The target was the chromo domain of human chromodomain-helicase-DNA-binding protein 9. Its binding site was a patch of β-strands bordered by loops, and against it lay a helical minibinder of 92 residues.

Target sequence: VEVDRVLEVSFCEDKDTGEPVIYYLVKWCSLPYEDSTWELKEDVDLAKIEEFEQLQASRPDTRRLDR

Starting binder: SAEERLERELREMVEEGLRRMENEYDVYIFYHALKLAAFQIPDELVKEARAILERVLREAYEKVPENLKPLFRELVEPFLRYFDREFARYLQ

The predicted pose of the binder on its target:
């Protein structure tokens, strides 16, 4: 199953090391939204992350329309 | 205390989710945020977290926009049952 797009980001800490960890919420092609999963930044296609970040940055209204 | 910090963090996450909750998309984001938060809970605080989540989510439901309450109930109401199954070994 392929990545459709990134829906959200979360900044967490690794429980064992205390180091910062970035998770992205991934919507999967052919799966409903409730089956989305949090994936580590290094496991997510950079192009999908950049698309998500561009949408966040390009909207003056921070209500996060049309995700 | 560690428990007090946990409650503050969980309430903050829930309140932020409520502030941005404008459509069904936001309810799905909120649901997944709960799941991620659950996995971040220190093992020794899971029992306390269960009680906090039940209280906080009950309060949150009252603040959910009326048109979104059915989806919130469908996704979020069973979350505590999922939590109980996932973390059963800590919840004796």
């Amino acid at each position: 199953v392929e990545v459709d797009r990134v829906l959200e980001v979360s900044f967490c800490e690794d429980k064992d090391t205390g180091e910062p960890v970035i998770y992205y919420l991934v919507k999967w092609c052919s799966l409903p939204y409730e089956d989305s999963t949090w994936e580590l930044k290094e496991d997510v296609d950079l192009a999908k992350i950049e698309e998500f970040e561009q949408l966040q940055a390009s909207r003056p209204d921070t209500r996060r329309l049309d995700r | 205390s560690a428990e007090e910090r946990l409650e503050r963090e969980l309430r903050e996450m829930v309140e932020e989710g409520l502030r941005r909750m404008e459509n069904e998309y936001d309810v799905y984001i909120f649901y997944h945020a709960l799941k991620l938060a659950a996995f971040q809970i220190p093992d020794e605080l899971v029992k306390e977290a269960r009680a906090i989540l039940e209280r906080v989510l009950r309060e949150a439901y009252e603040k959910v926009p009326e048109n979104l309450k059915p989806l919130f109930r469908e996704l979020v109401e069973p979350f505590l049952r999922y939590f109980d199954r996932e973390f059963a070994r800590y919840l004796q």

The target's strands contributed L7, E8, C12, Y23, L25 and W38 to the site, and its loops added K15, Y33, E34 and S36. The starting binder met these mainly with helix 2, through Y25, Y28, I29, H32, L36 and Q40. All structures and effects on binding described here were computed, not measured. Each variant was built on, and compared with, the best design so far, called the template.

R20Q, in binder helix 1, came out ahead in the prediction and became the template. The arginine had formed a salt bridge with target E8, whereas the neutral glutamine only grazed target R63. These contacts did not explain why giving up a salt bridge helped.

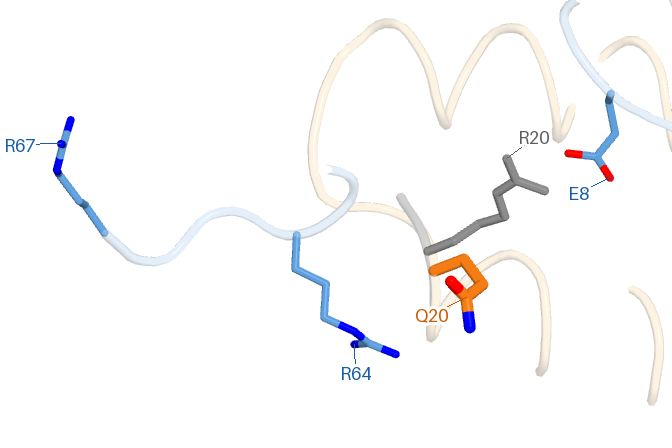
R20Q with target E8, R64 and R67, showing the old side chain in gray, the new one in orange and target residues in blue. These views use one predicted model apiece and draw its polar contacts as dashes; the text counts only contacts that most of the models share.

A33R, in helix 2, left the prediction about level and was not kept. Alanine had scarcely reached target W38. Arginine lay against it, formed salt bridges with target E8 and D66, and hydrogen-bonded to the backbone of target V9. It also approached the like charge of target R67, and binder I29 lost contact with target L7, which may have offset the gains.

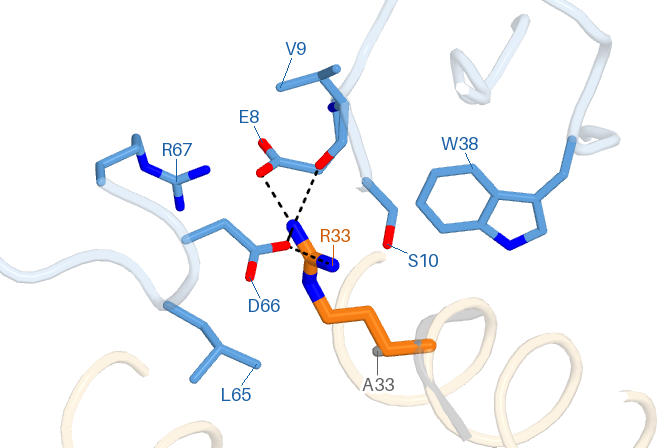
A33R among target E8, V9, W38, L65, D66 and R67.

With P78N, in helix 4, the calculation showed no clear preference, so the template stood. Proline had made no lasting contact, while the asparagine amide hydrogen-bonded to target E34. That added polar contact was not enough on its own.

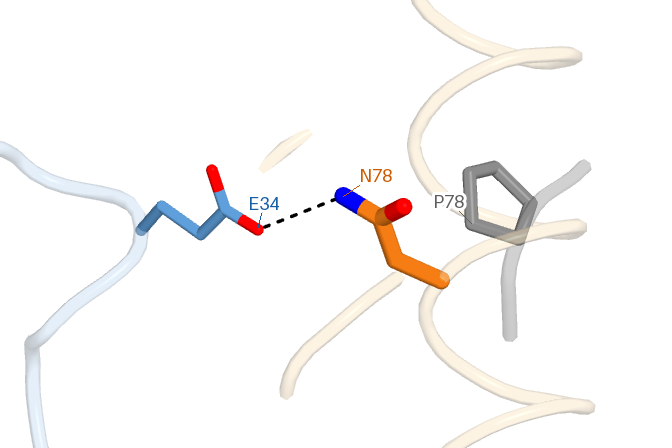
P78N beside target E34.

Y25E, near the start of helix 2, came out about even and was set aside. Tyrosine had rested against target L7 and R63 and hydrogen-bonded to the L7 backbone. Glutamate instead formed a salt bridge with target R5 and both touched and hydrogen-bonded to target Y33, apparently a fair exchange.

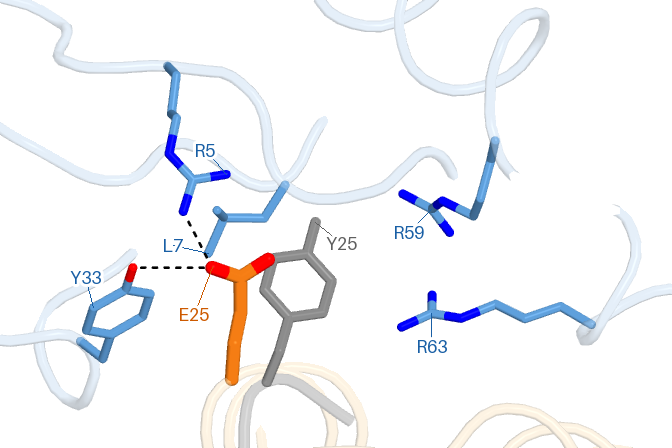
Y25E with target R5, L7, Y33 and R63.

Y25Q, at the same position, was disfavored by the calculation. Glutamine reached target Y33 as glutamate had, but the binder shifted, and the neutral amide could form no salt bridge with target R5. The comparison suggested that the negative charge had compensated for losing the tyrosine.

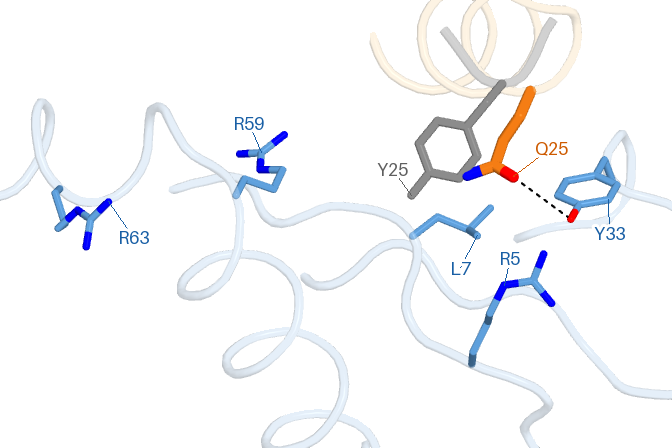
Y25Q with target R5, L7, Y33 and R63.

L36M, in helix 2, came out far behind in the prediction. Leucine had sat against target C12 and W38, and methionine kept both while adding target Y23. Farther along the interface, however, binder Y25 and I29 lost their hold on target L7. The longer, unbranched side chain may have changed how the whole helix was seated.

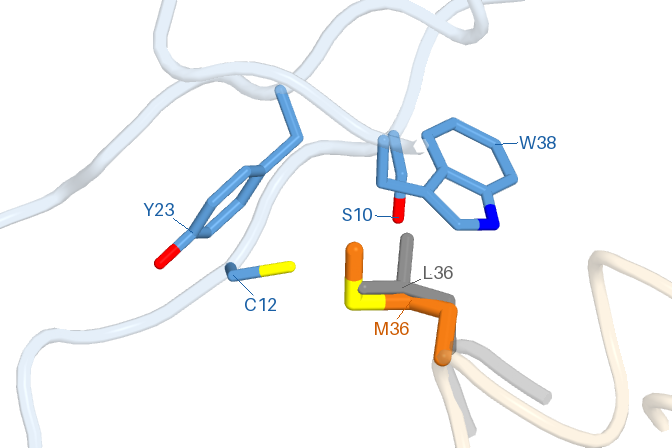
L36M among target S10, C12, Y23 and W38.

Q20W+N23I+D26W was strongly disfavored by the calculation. These edits spanned the turn from helix 1 into helix 2, where binder Q20 had only brushed target R63 and the other two residues had lacked stable partners. The variant could not be placed reliably on the target. Hydrophobic bulk may have suited this polar corner poorly, but no single edit could be blamed.

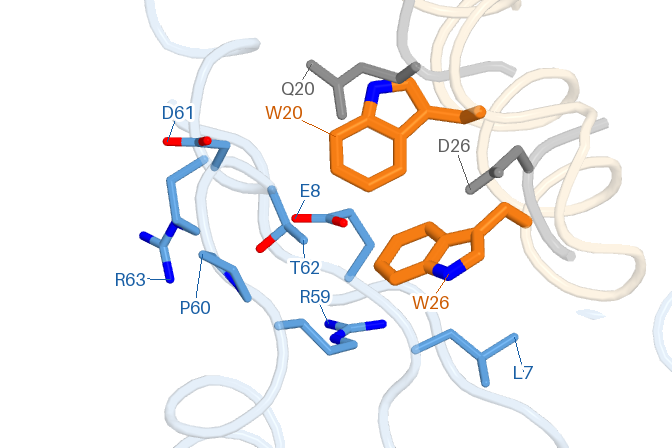
Q20W and D26W near target L7, E8 and the stretch from R59 to R63.

N23S+A33R+P78N was favored by the calculation, and all three edits entered the template. Binder S23, in the loop before helix 2, lightly touched target R63. Binder R33 paired with target E8, hydrogen-bonded to the V9 backbone and leaned on W38, while binder N78 hydrogen-bonded to target E34. The replaced residues had made little or no contact. Since neither A33R nor P78N had helped alone, the gain could have come from the serine or from the combination. Notably, R33 no longer sat close to target R67.

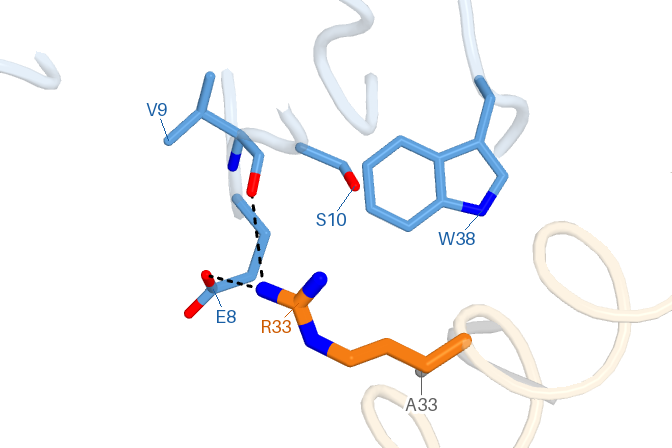
A33R with target E8, V9, S10 and W38.

Q20R, which restored the starting residue in helix 1, made little difference to the prediction and was not adopted. Where glutamine had skimmed target R63, arginine lay along target D66 and R67 and hydrogen-bonded to the D66 backbone. Binder H32 meanwhile lost its packing against target W38, so gains at the edge may have been balanced by a loss at the center.

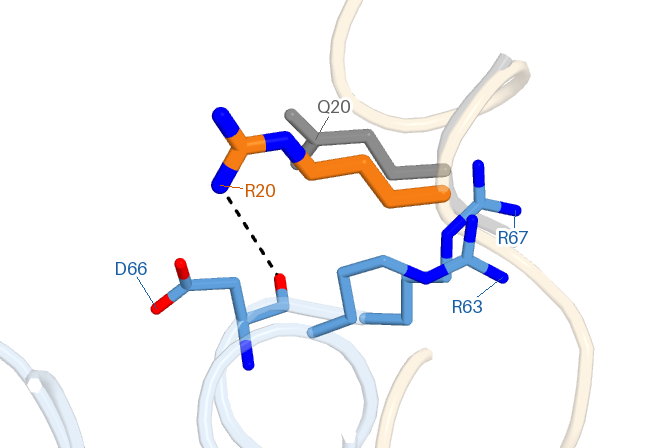
Q20R near target R63, D66 and R67.

F39Y, late in helix 2, finished about level with the template, which was retained. Both rings made only glancing contact with target K15, and the added hydroxyl found no target partner.

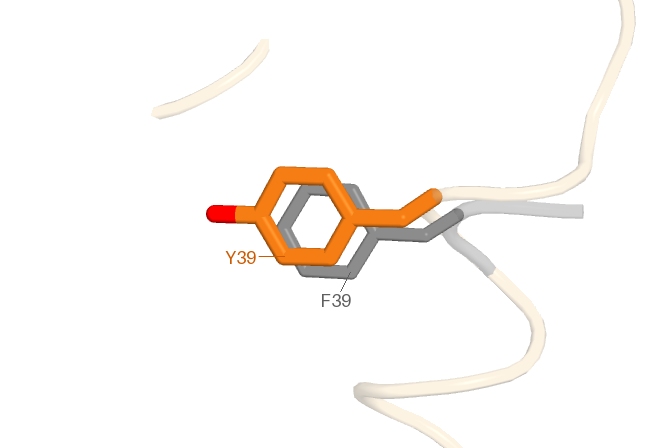
F39Y on the binder, with no target residue near enough to draw.

The loop edit S23Q was neither favored nor disfavored, and serine stayed. The longer glutamine turned a faint contact with target R63 into a hydrogen bond to its backbone. Such a bond at the rim may be worth little, because water can satisfy the same groups.

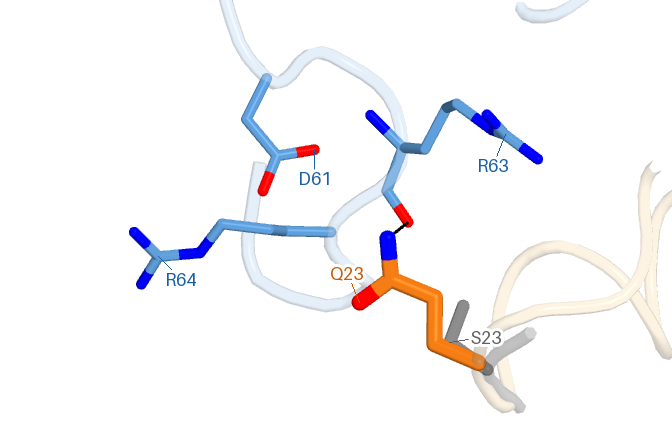
S23Q beside target D61, R63 and R64.

H32N, in the middle of helix 2, came out behind in the prediction. Histidine had nestled among target L25, S36 and W38 and hydrogen-bonded to the backbones of target Y33 and E34. Asparagine kept the L25 contact, the Y33 bond and a main-chain bond to W38, but lost the rest. The smaller amide seemed to reproduce part of the ring's hydrogen bonding without filling its space.

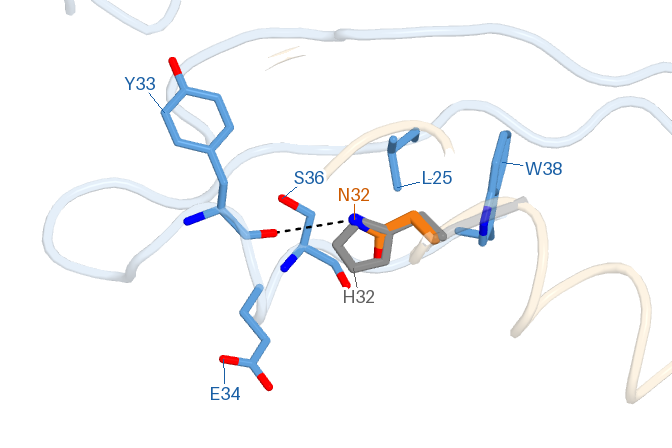
H32N among target L25, Y33, E34, S36 and W38.

The calculation heavily disfavored H32N+R33Y+L36I, all in helix 2, and gave no trustworthy arrangement of the complex. All three original side chains had touched target W38. Tyrosine could not replace the arginine's salt bridge to target E8, and β-branched isoleucine has a different shape from leucine. Either might have added to the cost already seen for H32N.

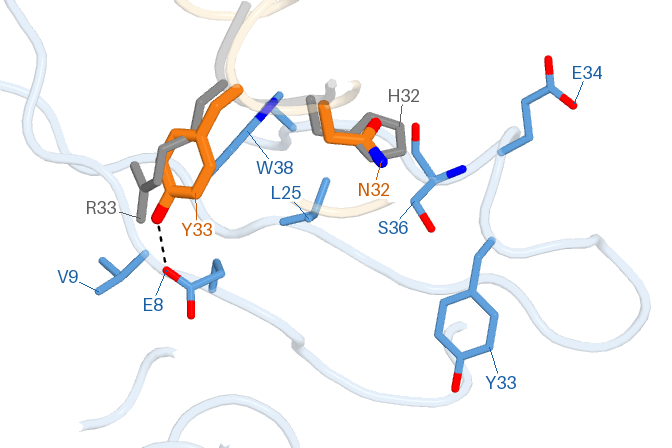
H32N and R33Y with target E8, V9, L25, Y33, E34, S36 and W38.

Q20R+Y25E+Q40M produced a near tie and was not carried forward. Binder R20 exchanged the glutamine's slight touch on target R63 for a salt bridge with target E8, though close to the positive target R59. Binder E25 gave up the tyrosine's contacts with target R64 and L65, stayed on target Y33 and again paired with target R5. At the end of helix 2, methionine met target C12 just as glutamine had.

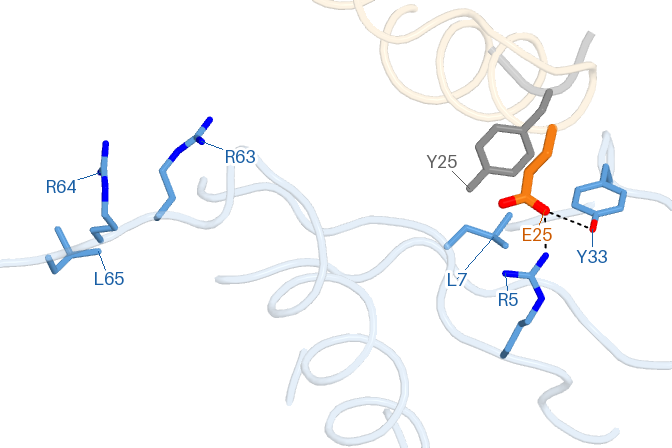
Y25E with target R5, Y33, R64 and L65.

Y25V+H32G+L36M fell behind in the prediction, and the binder moved on the target. Valine retained only target Y33 from the tyrosine's partners. Glycine kept the main-chain bond to target W38 but lost everything the histidine ring had supplied. Methionine spread beyond target C12 and W38 to S10 and Y23, while binder R33 lost touch with W38. Removing two rings from helix 2 plausibly hurt, although the edits' effects could not be separated.

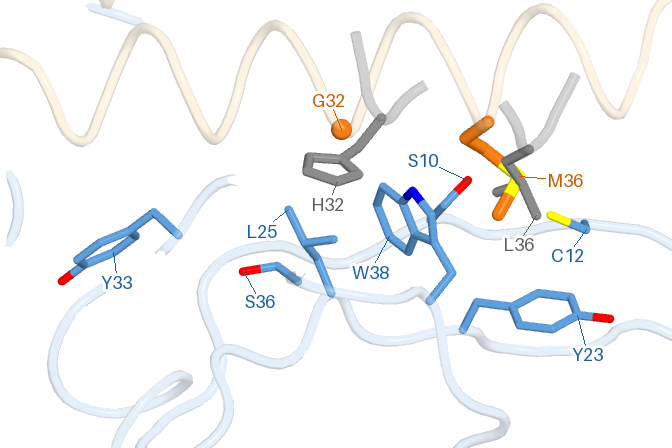
H32G and L36M among target S10, C12, Y23, L25, S36 and W38.

F39H came out ahead in the prediction and joined the template. Like phenylalanine, histidine at this late position in helix 2 only grazed target K15, so the contacts offered no explanation. A smaller, more polar ring may simply have suited the edge of the interface better than phenylalanine or tyrosine.

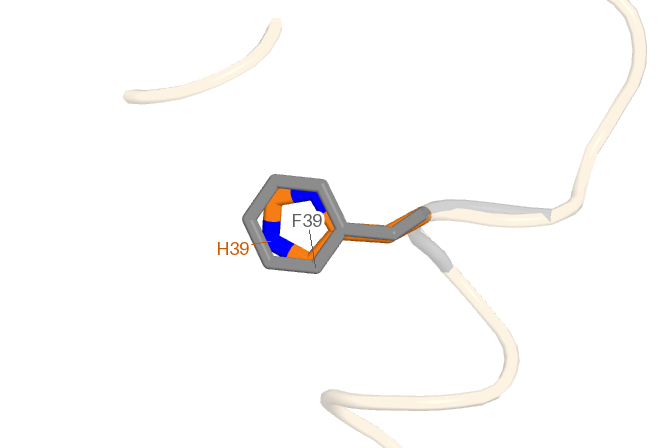
F39H on the binder, with no target residue within drawing range.

H32N+L36I+N67D came out far behind, with no dependable placement on the target. Binder N67, in helix 4, had made no consistent contact, whereas binder H32 and L36 had together covered target C12, Y23, L25, S36 and W38. Both variants containing H32N+L36I fared very poorly, which pointed to that pair without isolating it.

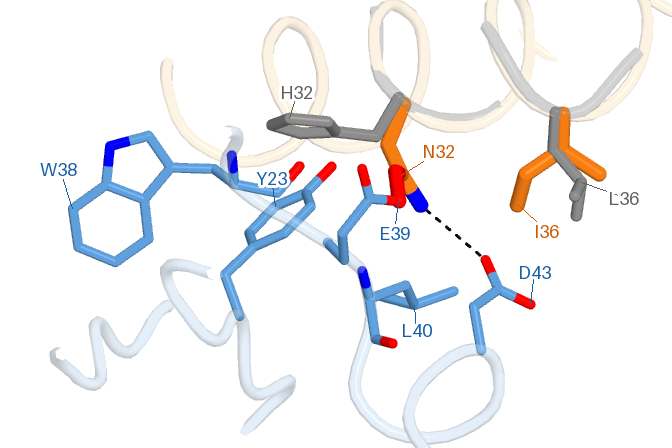
H32N and L36I, with the old binder laid onto the new pose, near target Y23, W38, E39, L40 and D43.

E24P+Y25E+P42K was disfavored by the calculation. At the start of helix 2, proline lost the contact that binder E24 had made with target L65. Binder E25 again traded target R64 and L65 for a salt bridge with target R5. In the loop after the helix, lysine touched target K15 as faintly as proline had. Because Y25E had been tolerated earlier, adding one proline or removing the other was the likelier cause, perhaps through altered backbone flexibility.

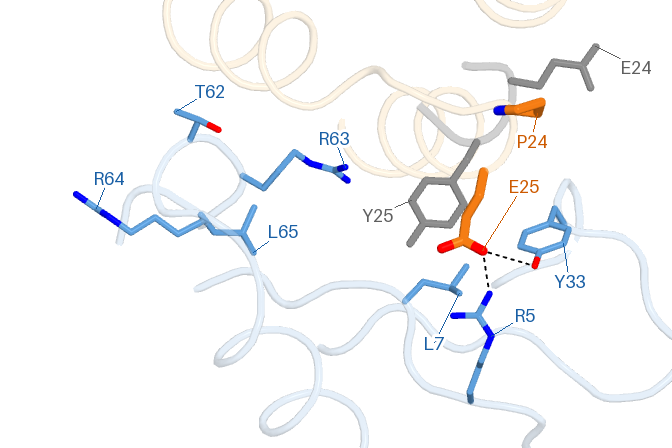
Y25E and E24P with target R5, Y33, R63, R64 and L65.

The best design overall carried R20Q+N23S+A33R+F39H+P78N. It came out far ahead of the starting binder in the prediction, and its interface was modelled with confidence.

Final binder: SAEERLERELREMVEEGLRQMESEYDVYIFYHRLKLAAHQIPDELVKEARAILERVLREAYEKVPENLKPLFRELVENFLRYFDREFARYLQ

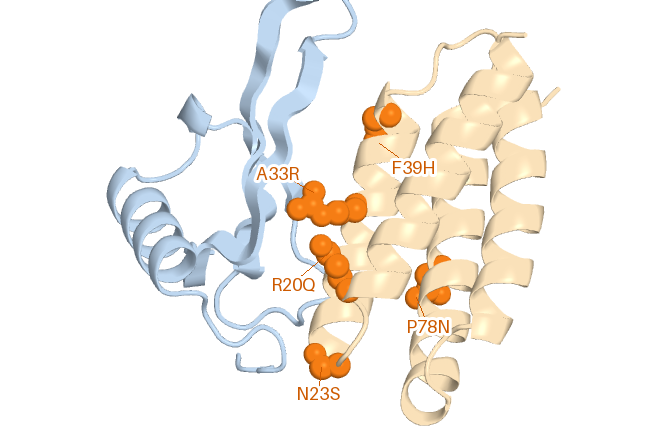
The whole final complex, with the target in pale blue, the binder in pale orange and the side chains that differ from the start as orange spheres.

Taken together, the predictions favored a binder that laid helix 2 across the target's strands and surrounded target W38. At binder position 32 they favored histidine, which combined ring packing with hydrogen bonds to the target backbone, and at position 36 leucine, against target C12, Y23 and W38. Position 25 accepted either a tyrosine for packing or a glutamate that paired with target R5. Binder Y28 on target Y33 and E34, binder I29 on target L7 and E8, and binder D43 opposite target K15 also carried the interface, though they were never varied.

Around this core, the calculation favored binder R33 facing target E8 and binder N78 facing target E34 when they came together with binder S23. It also favored histidine at position 39, while glutamine's advantage over arginine at position 20 depended on the template. It disfavored smaller residues at 32, methionine at 36 and glutamine at 25, as well as combinations that put isoleucine at 36, crowded the turn before helix 2 with hydrophobic bulk, or changed the prolines at that helix's ends. Extra polar contacts at the rim did not by themselves improve predicted binding.